The target is a MOSC domain-containing protein from Chloroflexota.

Target sequence: MTGVMWCKIKFVIQFWNHGGVNMADSQAGVIVSLRKNVGSREPMEVVDQMIVIKDEGIEGDRHRKASVNQQYSEVASVSARAKRQILLMDRETLHKFDLADGQIRENVTVEGLKFLGIKQGDRLQLGDDVILEITGLCDPCPRMDEIRDGLRDELEGQRGLLAYSEMGGMVKVGDQIKLI

Starting minibinder sequence: SRRERRRRLVRRFRRRLEEVMEEIEVTLSELMPEAPEEIRRAMLRNVYQPMAEVAQAFAQGEPLTEEQRQNAQAFMNADAEAAQLLQGLLALQ

Predicted starting complex, target first:
Amino acid sequence: MTGVMWCKIKFVIQFWNHGGVNMADSQAGVIVSLRKNVGSREPMEVVDQMIVIKDEGIEGDRHRKASVNQQYSEVASVSARAKRQILLMDRETLHKFDLADGQIRENVTVEGLKFLGIKQGDRLQLGDDVILEITGLCDPCPRMDEIRDGLRDELEGQRGLLAYSEMGGMVKVGDQIKLI
Amino acid sequence: SRRERRRRLVRRFRRRLEEVMEEIEVTLSELMPEAPEEIRRAMLRNVYQPMAEVAQAFAQGEPLTEEQRQNAQAFMNADAEAAQLLQGLLALQ
Repeated sequence: MTGVMWCKIKFVIQFWNHGGVNMADSQAGVIVSLRKNVGSREPMEVVDQMIVIKDEGIEGDRHRKASVNQQYSEVASVSARAKRQILLMDRETLHKFDLADGQIRENVTVEGLKFLGIKQGDRLQLGDDVILEITGLCDPCPRMDEIRDGLRDELEGQRGLLAYSEMGGMVKVGDQIKLI
Repeated sequence: SRRERRRRLVRRFRRRLEEVMEEIEVTLSELMPEAPEEIRRAMLRNVYQPMAEVAQAFAQGEPLTEEQRQNAQAFMNADAEAAQLLQGLLALQ
């Protein structure tokens, strides 16, 4: 074990000594609204349920079709588009900034699941069958300032989670969503 | 601008934090091959969660709490790149 890695192990141990390991850190919330992105700058289509397709995203959502069609995407590569299939947002942060469900164009609005600390590689189970892999934080873009001046900066680090569709299935409003 | 530099540094800090967590995860899997994966994930999450709070405080231009400052210092002691990024972020406060 190198001296550099030893420093990083000490880093972990320091957090262990302060608070110990919380073995009950699995969290769950509820899906409170769902919507599909049917076009750039078009109103989102609010739905009570939607189909997630393994590896592809949401049936009827433009990010699904755009990931395989270069004409509809500004993203440079297919793998980069696959990383942005589904956008999740916690309702608590929306309310903190006086935003309505769907106002920042998220597909899945979630309540009761703490998003801060969910990172790339974490997995969420939505309902019985759907598994999403988190691919990163969604960066607020300048369009956020079109909603309200300064909103882009306010949302830095808390503008939602991007995900890839690891396992497909049906998702419904009211389903449980949990960190697995 | 100062806002753009802060945004860039926070994103670099988050990226470095994730890279370090991945390095530690690999090392823990080698050191504890028989430990349940759930236990390793919980150990790493207990480290990552407080550091994500540090990153978010910087993103919002908020001063760090004493606990957050101690956590930031611990990461600086563990990783040279983290130290450089954190010095830059503190200078923007």

All structures and outcomes here are computed predictions, and none has been measured experimentally.

## Mutant 1: A78N

A78N comes out behind in the prediction. In the binder's third helix, Ala78 rests against the target's Phe11. Asparagine keeps that contact and adds a backbone hydrogen bond to the target's Lys8, but contacts with its Leu116, Leu137 and Asp139 disappear elsewhere. A larger, polar side chain may sit poorly beside the aromatic ring.

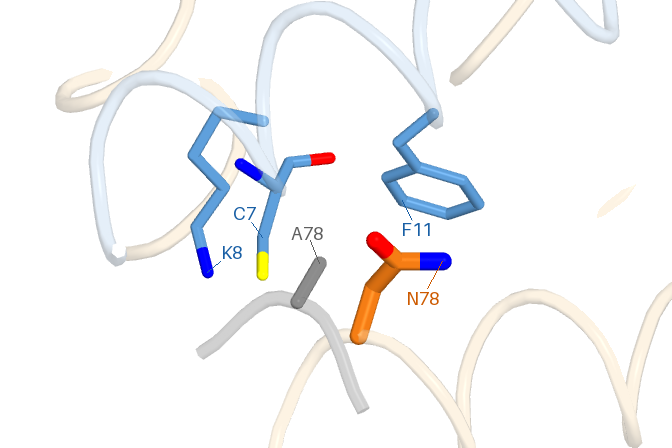
A78N near the target's Cys7, Lys8 and Phe11, with the old side chain in gray, the new in orange and target residues in blue. Only one of the repeated predictions is pictured each time, with dashes for its possible hydrogen bonds; some don't hold up in repeat predictions, and the text doesn't count them.

## Mutant 2: Q49E + Q56N

The predicted effect of Q49E + Q56N, both in the second helix, is positive, and this becomes the parent sequence. Gln49 hydrogen-bonds to the target's Leu116 backbone, whereas glutamate lies along Lys114, Leu116 and Gly117 and takes over the Lys114 salt bridge from the binder's Glu53. Asn56 exchanges glutamine's contacts with the target's Glu156 and Gly157 for packing on Gln158. The charge pairing plausibly helps, despite the target's nearby Asp25, but neither mutation is tested alone.

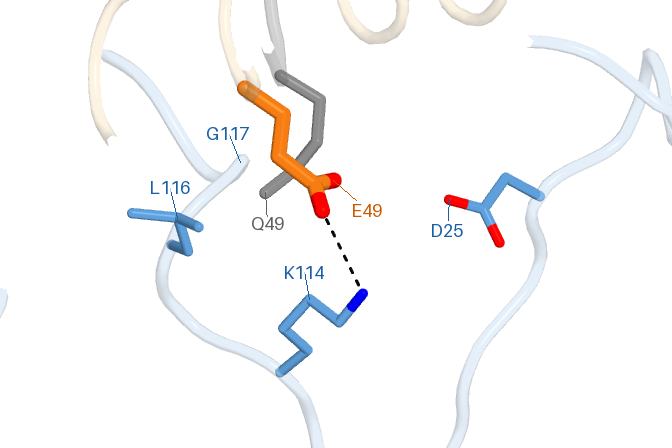
Q49E with the target's Asp25, Lys114, Leu116 and Gly117.

## Mutant 3: Y48S

Y48S falls behind the parent sequence in the prediction. Tyr48, in the second helix, covers Gly117 and Lys119 in a target loop. Serine still touches Gly117 and hydrogen-bonds to its backbone, but cannot reach Lys119. The new bond apparently does not replace the ring's broad surface.

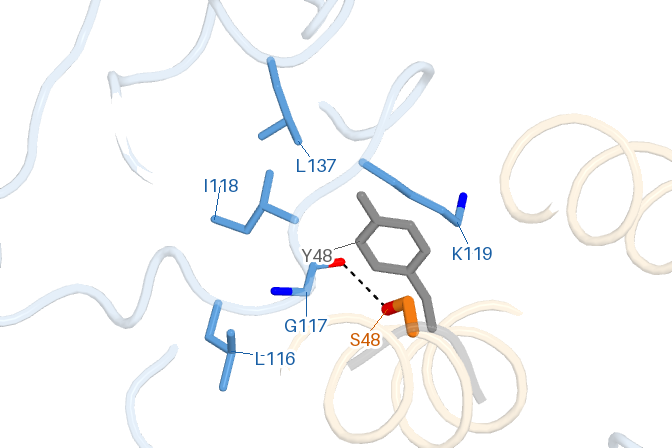
Y48S beside the target's Leu116, Gly117, Ile118 and Lys119.

## Mutant 4: R11L + F75W

For R11L + F75W, the predicted effect is negative. Arg11, in the first helix, forms a salt bridge with the target's Glu156, which leucine only grazes. In the third helix, tryptophan fails to keep Phe75's contact with the target's Phe11, and the binder's Met51 also leaves Phe11 and Phe15. Either the lost charge or the disturbed aromatic patch could be responsible.

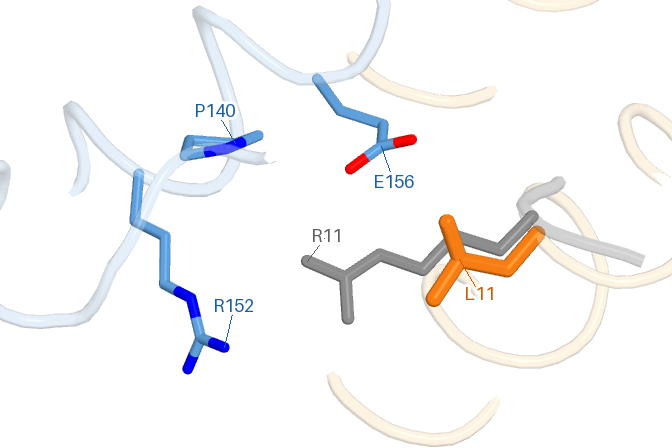
R11L with the target's Pro140, Arg152 and Glu156.

## Mutant 5: V47A

V47A comes out ahead in the prediction and is carried forward. Valine and alanine at this second-helix position both touch the target's Phe11, Val12 and Phe15, so the local contacts do not explain the gain. The smaller side chain may let the helices settle together, consistent with new packing of the binder's Thr27 and Leu28 on the target's Met1 and Ile9, respectively.

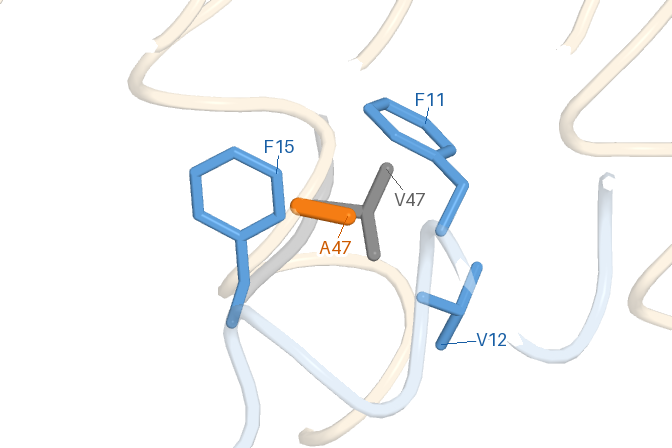
V47A against the target's Phe11, Val12 and Phe15.

## Mutant 6: E4R

E4R leaves the prediction essentially unchanged and is not retained. Neither residue, near the start of the first helix, makes a lasting contact with the target, which probably explains why reversing the charge matters so little.

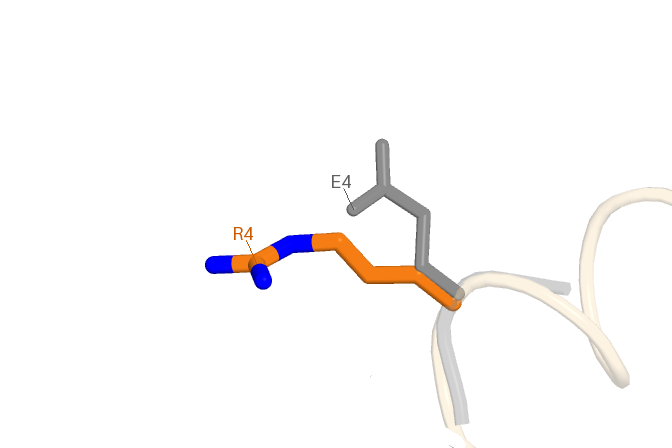
E4R, with no target residue close enough to draw.

## Mutant 7: R11H + N46Y

R11H + N46Y comes out level with the parent sequence, which stays in place. His11 replaces arginine's salt bridge to the target's Glu156 with a hydrogen bond and gives up Asp139 and Pro140. In the second helix, Tyr46 keeps asparagine's contacts with the target's Phe15 and Trp16 and extends to its Gly19 and Met23. The mutations may offset each other, or both may be neutral.

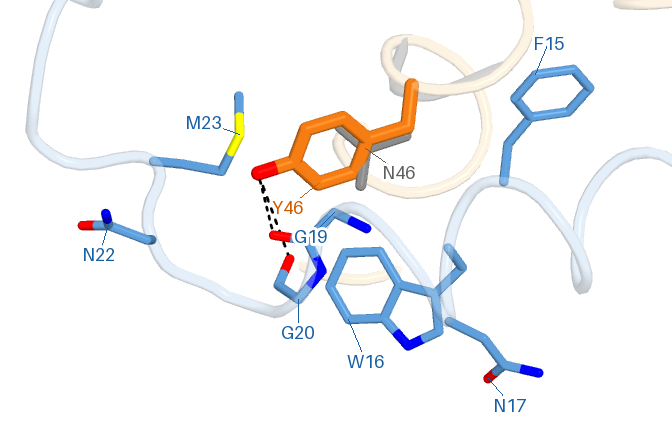
N46Y near the target's Phe15, Trp16, Gly19 and Met23.

## Mutant 8: R7Q

The predicted effect of R7Q is negligible, and it is not kept. Arg7, in the first helix, pairs with the target's Asp153 but also lies against the like-charged Arg152. Glutamine merely brushes Asp153 and Glu156, so an attraction and a repulsion may be removed together.

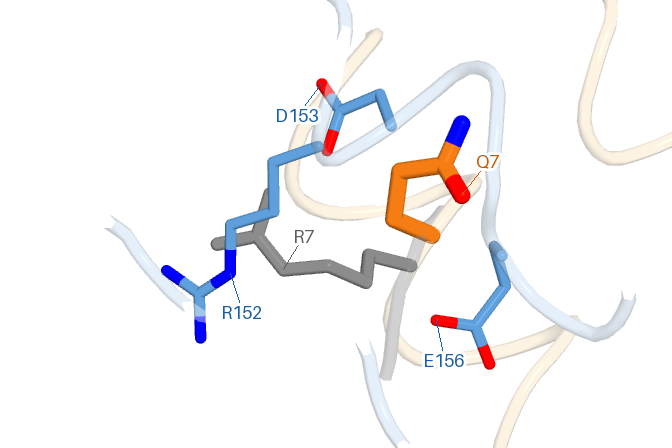
R7Q with the target's Arg152, Asp153 and Glu156.

## Mutant 9: I24V

With I24V the design moves ahead in the prediction, giving a new parent sequence. Ile24, in the first helix, packs on the target's Lys8 and Val12. Valine holds both and also meets Met5 and Ile9, although the binder's Thr27 and Leu28 lose contacts. As at position 47, a smaller nonpolar residue seems to nest better against this target helix.

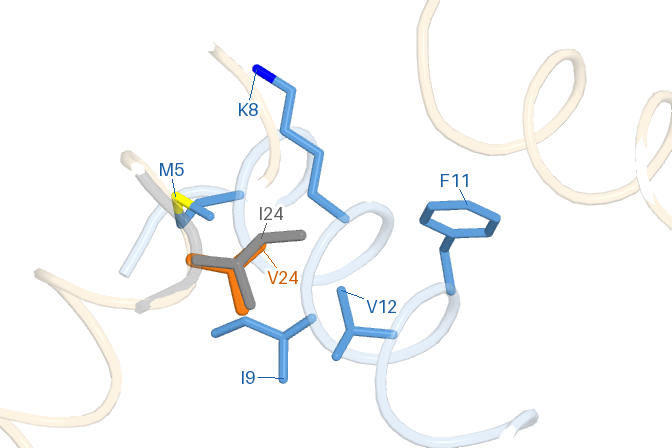
I24V among the target's Met5, Lys8, Ile9 and Val12.

## Mutant 10: L44D

L44D has a negative predicted effect. Leu44, in the second helix, packs against the target's Val12, while aspartate abandons it and scarcely reaches Lys119. The likely cost is a hydrophobic contact exchanged for a charge without a good partner.

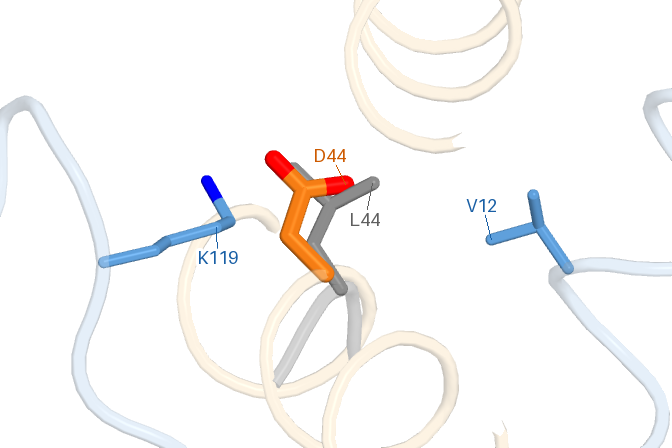
L44D with the target's Val12 and Lys119.

## Mutant 11: E4R

Tried on the current parent sequence, E4R is again neutral in the prediction and is left out. Position 4 still has no stable target contact. A salt bridge appears between the binder's Arg41 and the target's Asp122, but Arg41 also approaches the like-charged Lys119.

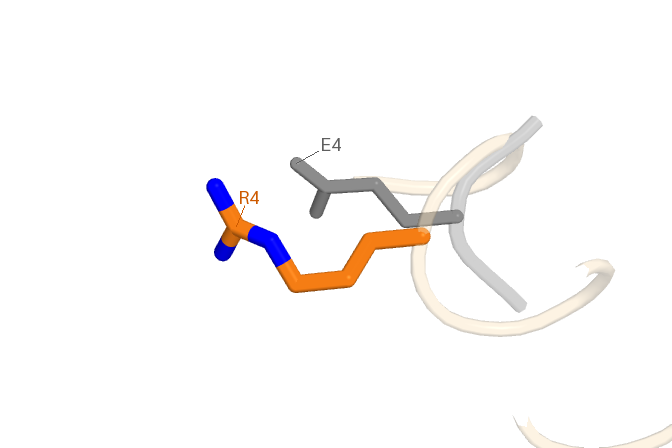
E4R, with no target residue within drawing distance.

## Mutant 12: E49D

E49D comes out far behind in the prediction. Aspartate preserves the salt bridge with the target's Lys114 but, being one methylene shorter, loses glutamate's packing on Lys114, Leu116 and Gly117. Charge alone therefore appears insufficient, and the side chain seems to need the length to lie along the loop.

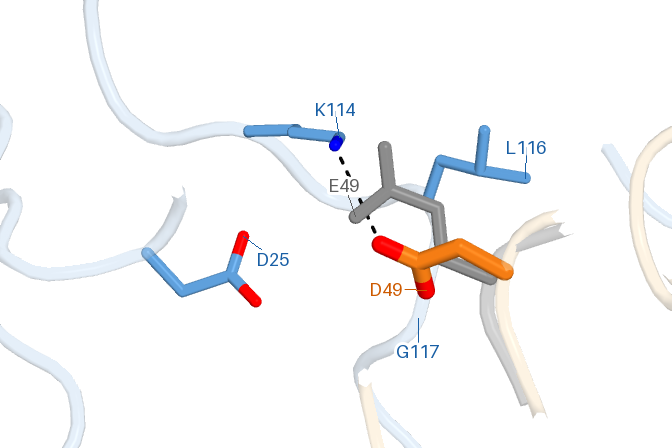
E49D beside the target's Asp25, Lys114, Leu116 and Gly117.

## Mutant 13: E18L + E23M

The predicted effect of E18L + E23M is positive, and both first-helix mutations enter the parent sequence. Glu18 hardly touches the target's Lys119 and Gln120, whereas leucine packs on both. At binder position 23, methionine keeps the contact with the target's Met5 and replaces a Lys8 salt bridge with packing. Lysine's hydrocarbon stem offers a nonpolar surface that may suit both new residues, though their contributions cannot be separated.

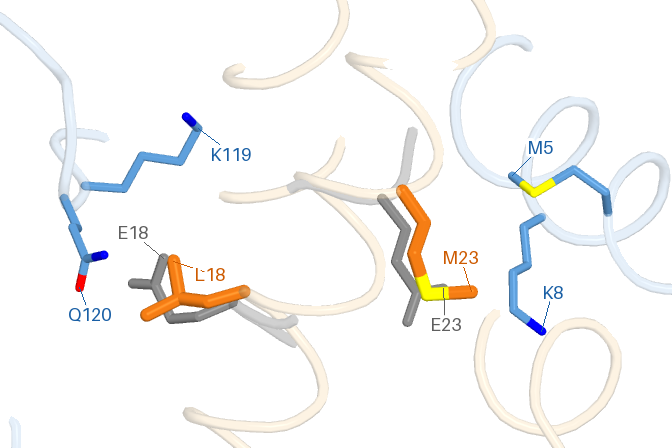
E18L and E23M with the target's Met5, Lys8, Lys119 and Gln120.

## Mutant 14: N56H

N56H has a large negative predicted effect. Asn56 packs on the target's Gln158, but histidine only skims that residue, Lys96 and Leu116. The binder's Glu49 also loses the target's Leu116, and its Ala59 loses Glu156, suggesting that the rigid ring unseats this stretch of the second helix.

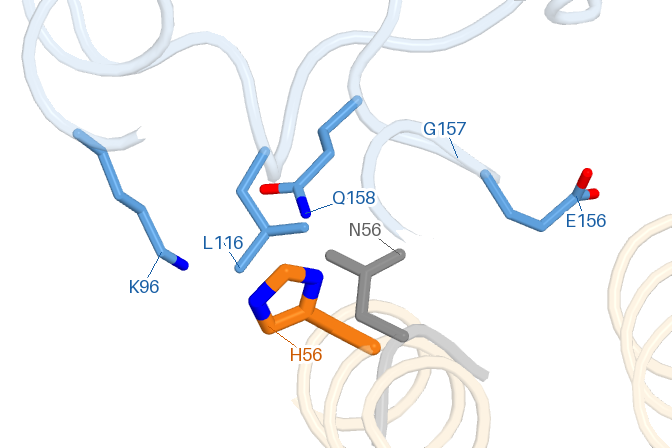
N56H near the target's Lys96, Leu116 and Gln158.

## Mutant 15: A59Q

A59Q makes no appreciable difference to the prediction and is not adopted. Like alanine, glutamine at this second-helix site touches the target's Glu156, and it adds a hydrogen bond to the Asp153 backbone. The binder's Arg11 and Arg14 lose contacts, which may cancel any benefit.

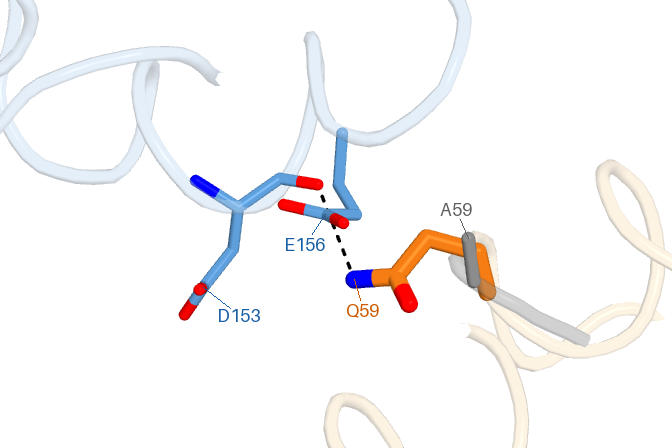
A59Q with the target's Asp153 and Glu156.

## Mutant 16: R3K

R3K finishes even with the parent sequence in the prediction, so arginine stays. Both side chains form a salt bridge from the start of the first helix to the target's Asp153, and either seems adequate.

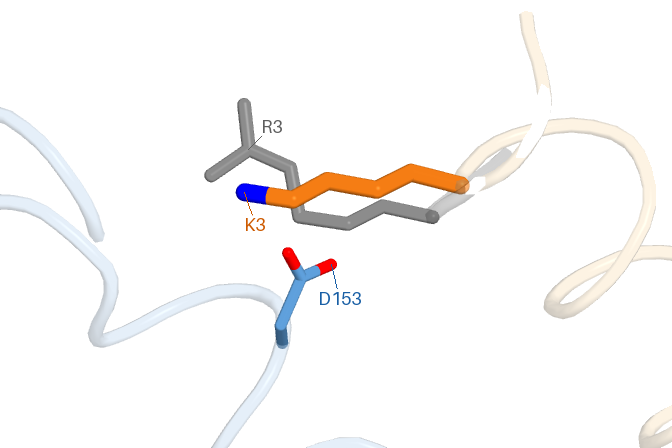
R3K beside the target's Asp153.

## Mutant 17: Y48F

Y48F ends far behind in the prediction. Tyr48 lies on the target's Gly117 and Lys119, but with phenylalanine the binder cannot be placed reliably, so there are no trustworthy new contacts to compare. Together with Y48S, this suggests that both ring and hydroxyl matter, although tyrosine's contacts do not reveal the hydroxyl's role.

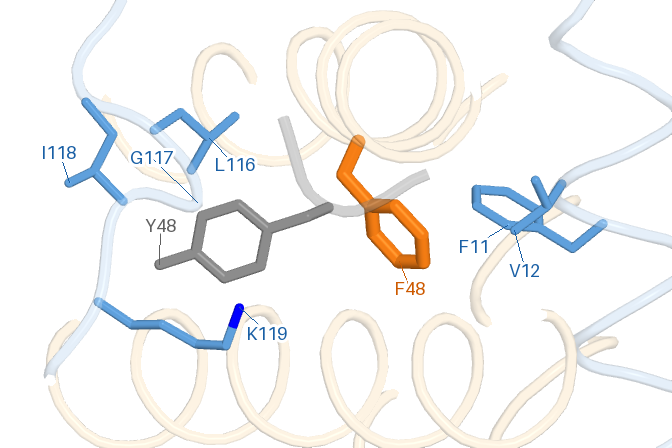
Y48F near the target's Phe11, Val12, Gly117 and Lys119.

## The final design and the target's preferences

The best design is mutant 13, carrying E18L + E23M + I24V + V47A + Q49E + Q56N. It comes out far ahead of the starting design, with a confidently predicted interface.

Final sequence: SRRERRRRLVRRFRRRLLEVMEMVEVTLSELMPEAPEEIRRAMLRNAYEPMAEVANAFAQGEPLTEEQRQNAQAFMNADAEAAQLLQGLLALQ

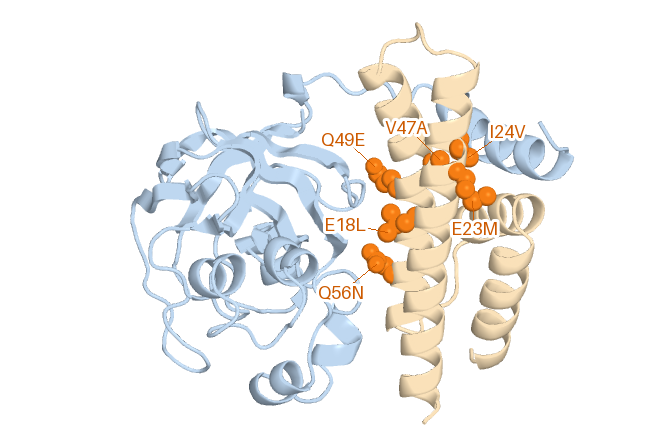
The final complex, with the target in pale blue, the binder in pale orange and side chains that differ from the start as orange spheres.

The predictions favor nonpolar packing along the target helix from Met5 to Trp16. Compact residues suit binder positions 24 and 47, supported by Leu44 on the target's Val12 and by Met51, Phe75 and Ala78 on its Phe11. Against the target loop from Lys114 to Gln120, they favor tyrosine at binder position 48 and the reach and charge of glutamate at 49. Leu18 and Met23 in the binder are favored as a pair, and Asn56 fits beside the target's Gln158.

The binder's arginines face the target's acidic Asp139, Asp153 and Glu156, but this edge appears more tolerant, as do binder positions 4 and 59. The predictions argue against aspartate at binder position 44 or 49, serine or phenylalanine at 48, histidine at 56, asparagine at 78, and the combination of Leu11 with Trp75. An added hydrogen bond or a preserved salt bridge does not appear to compensate for lost packing.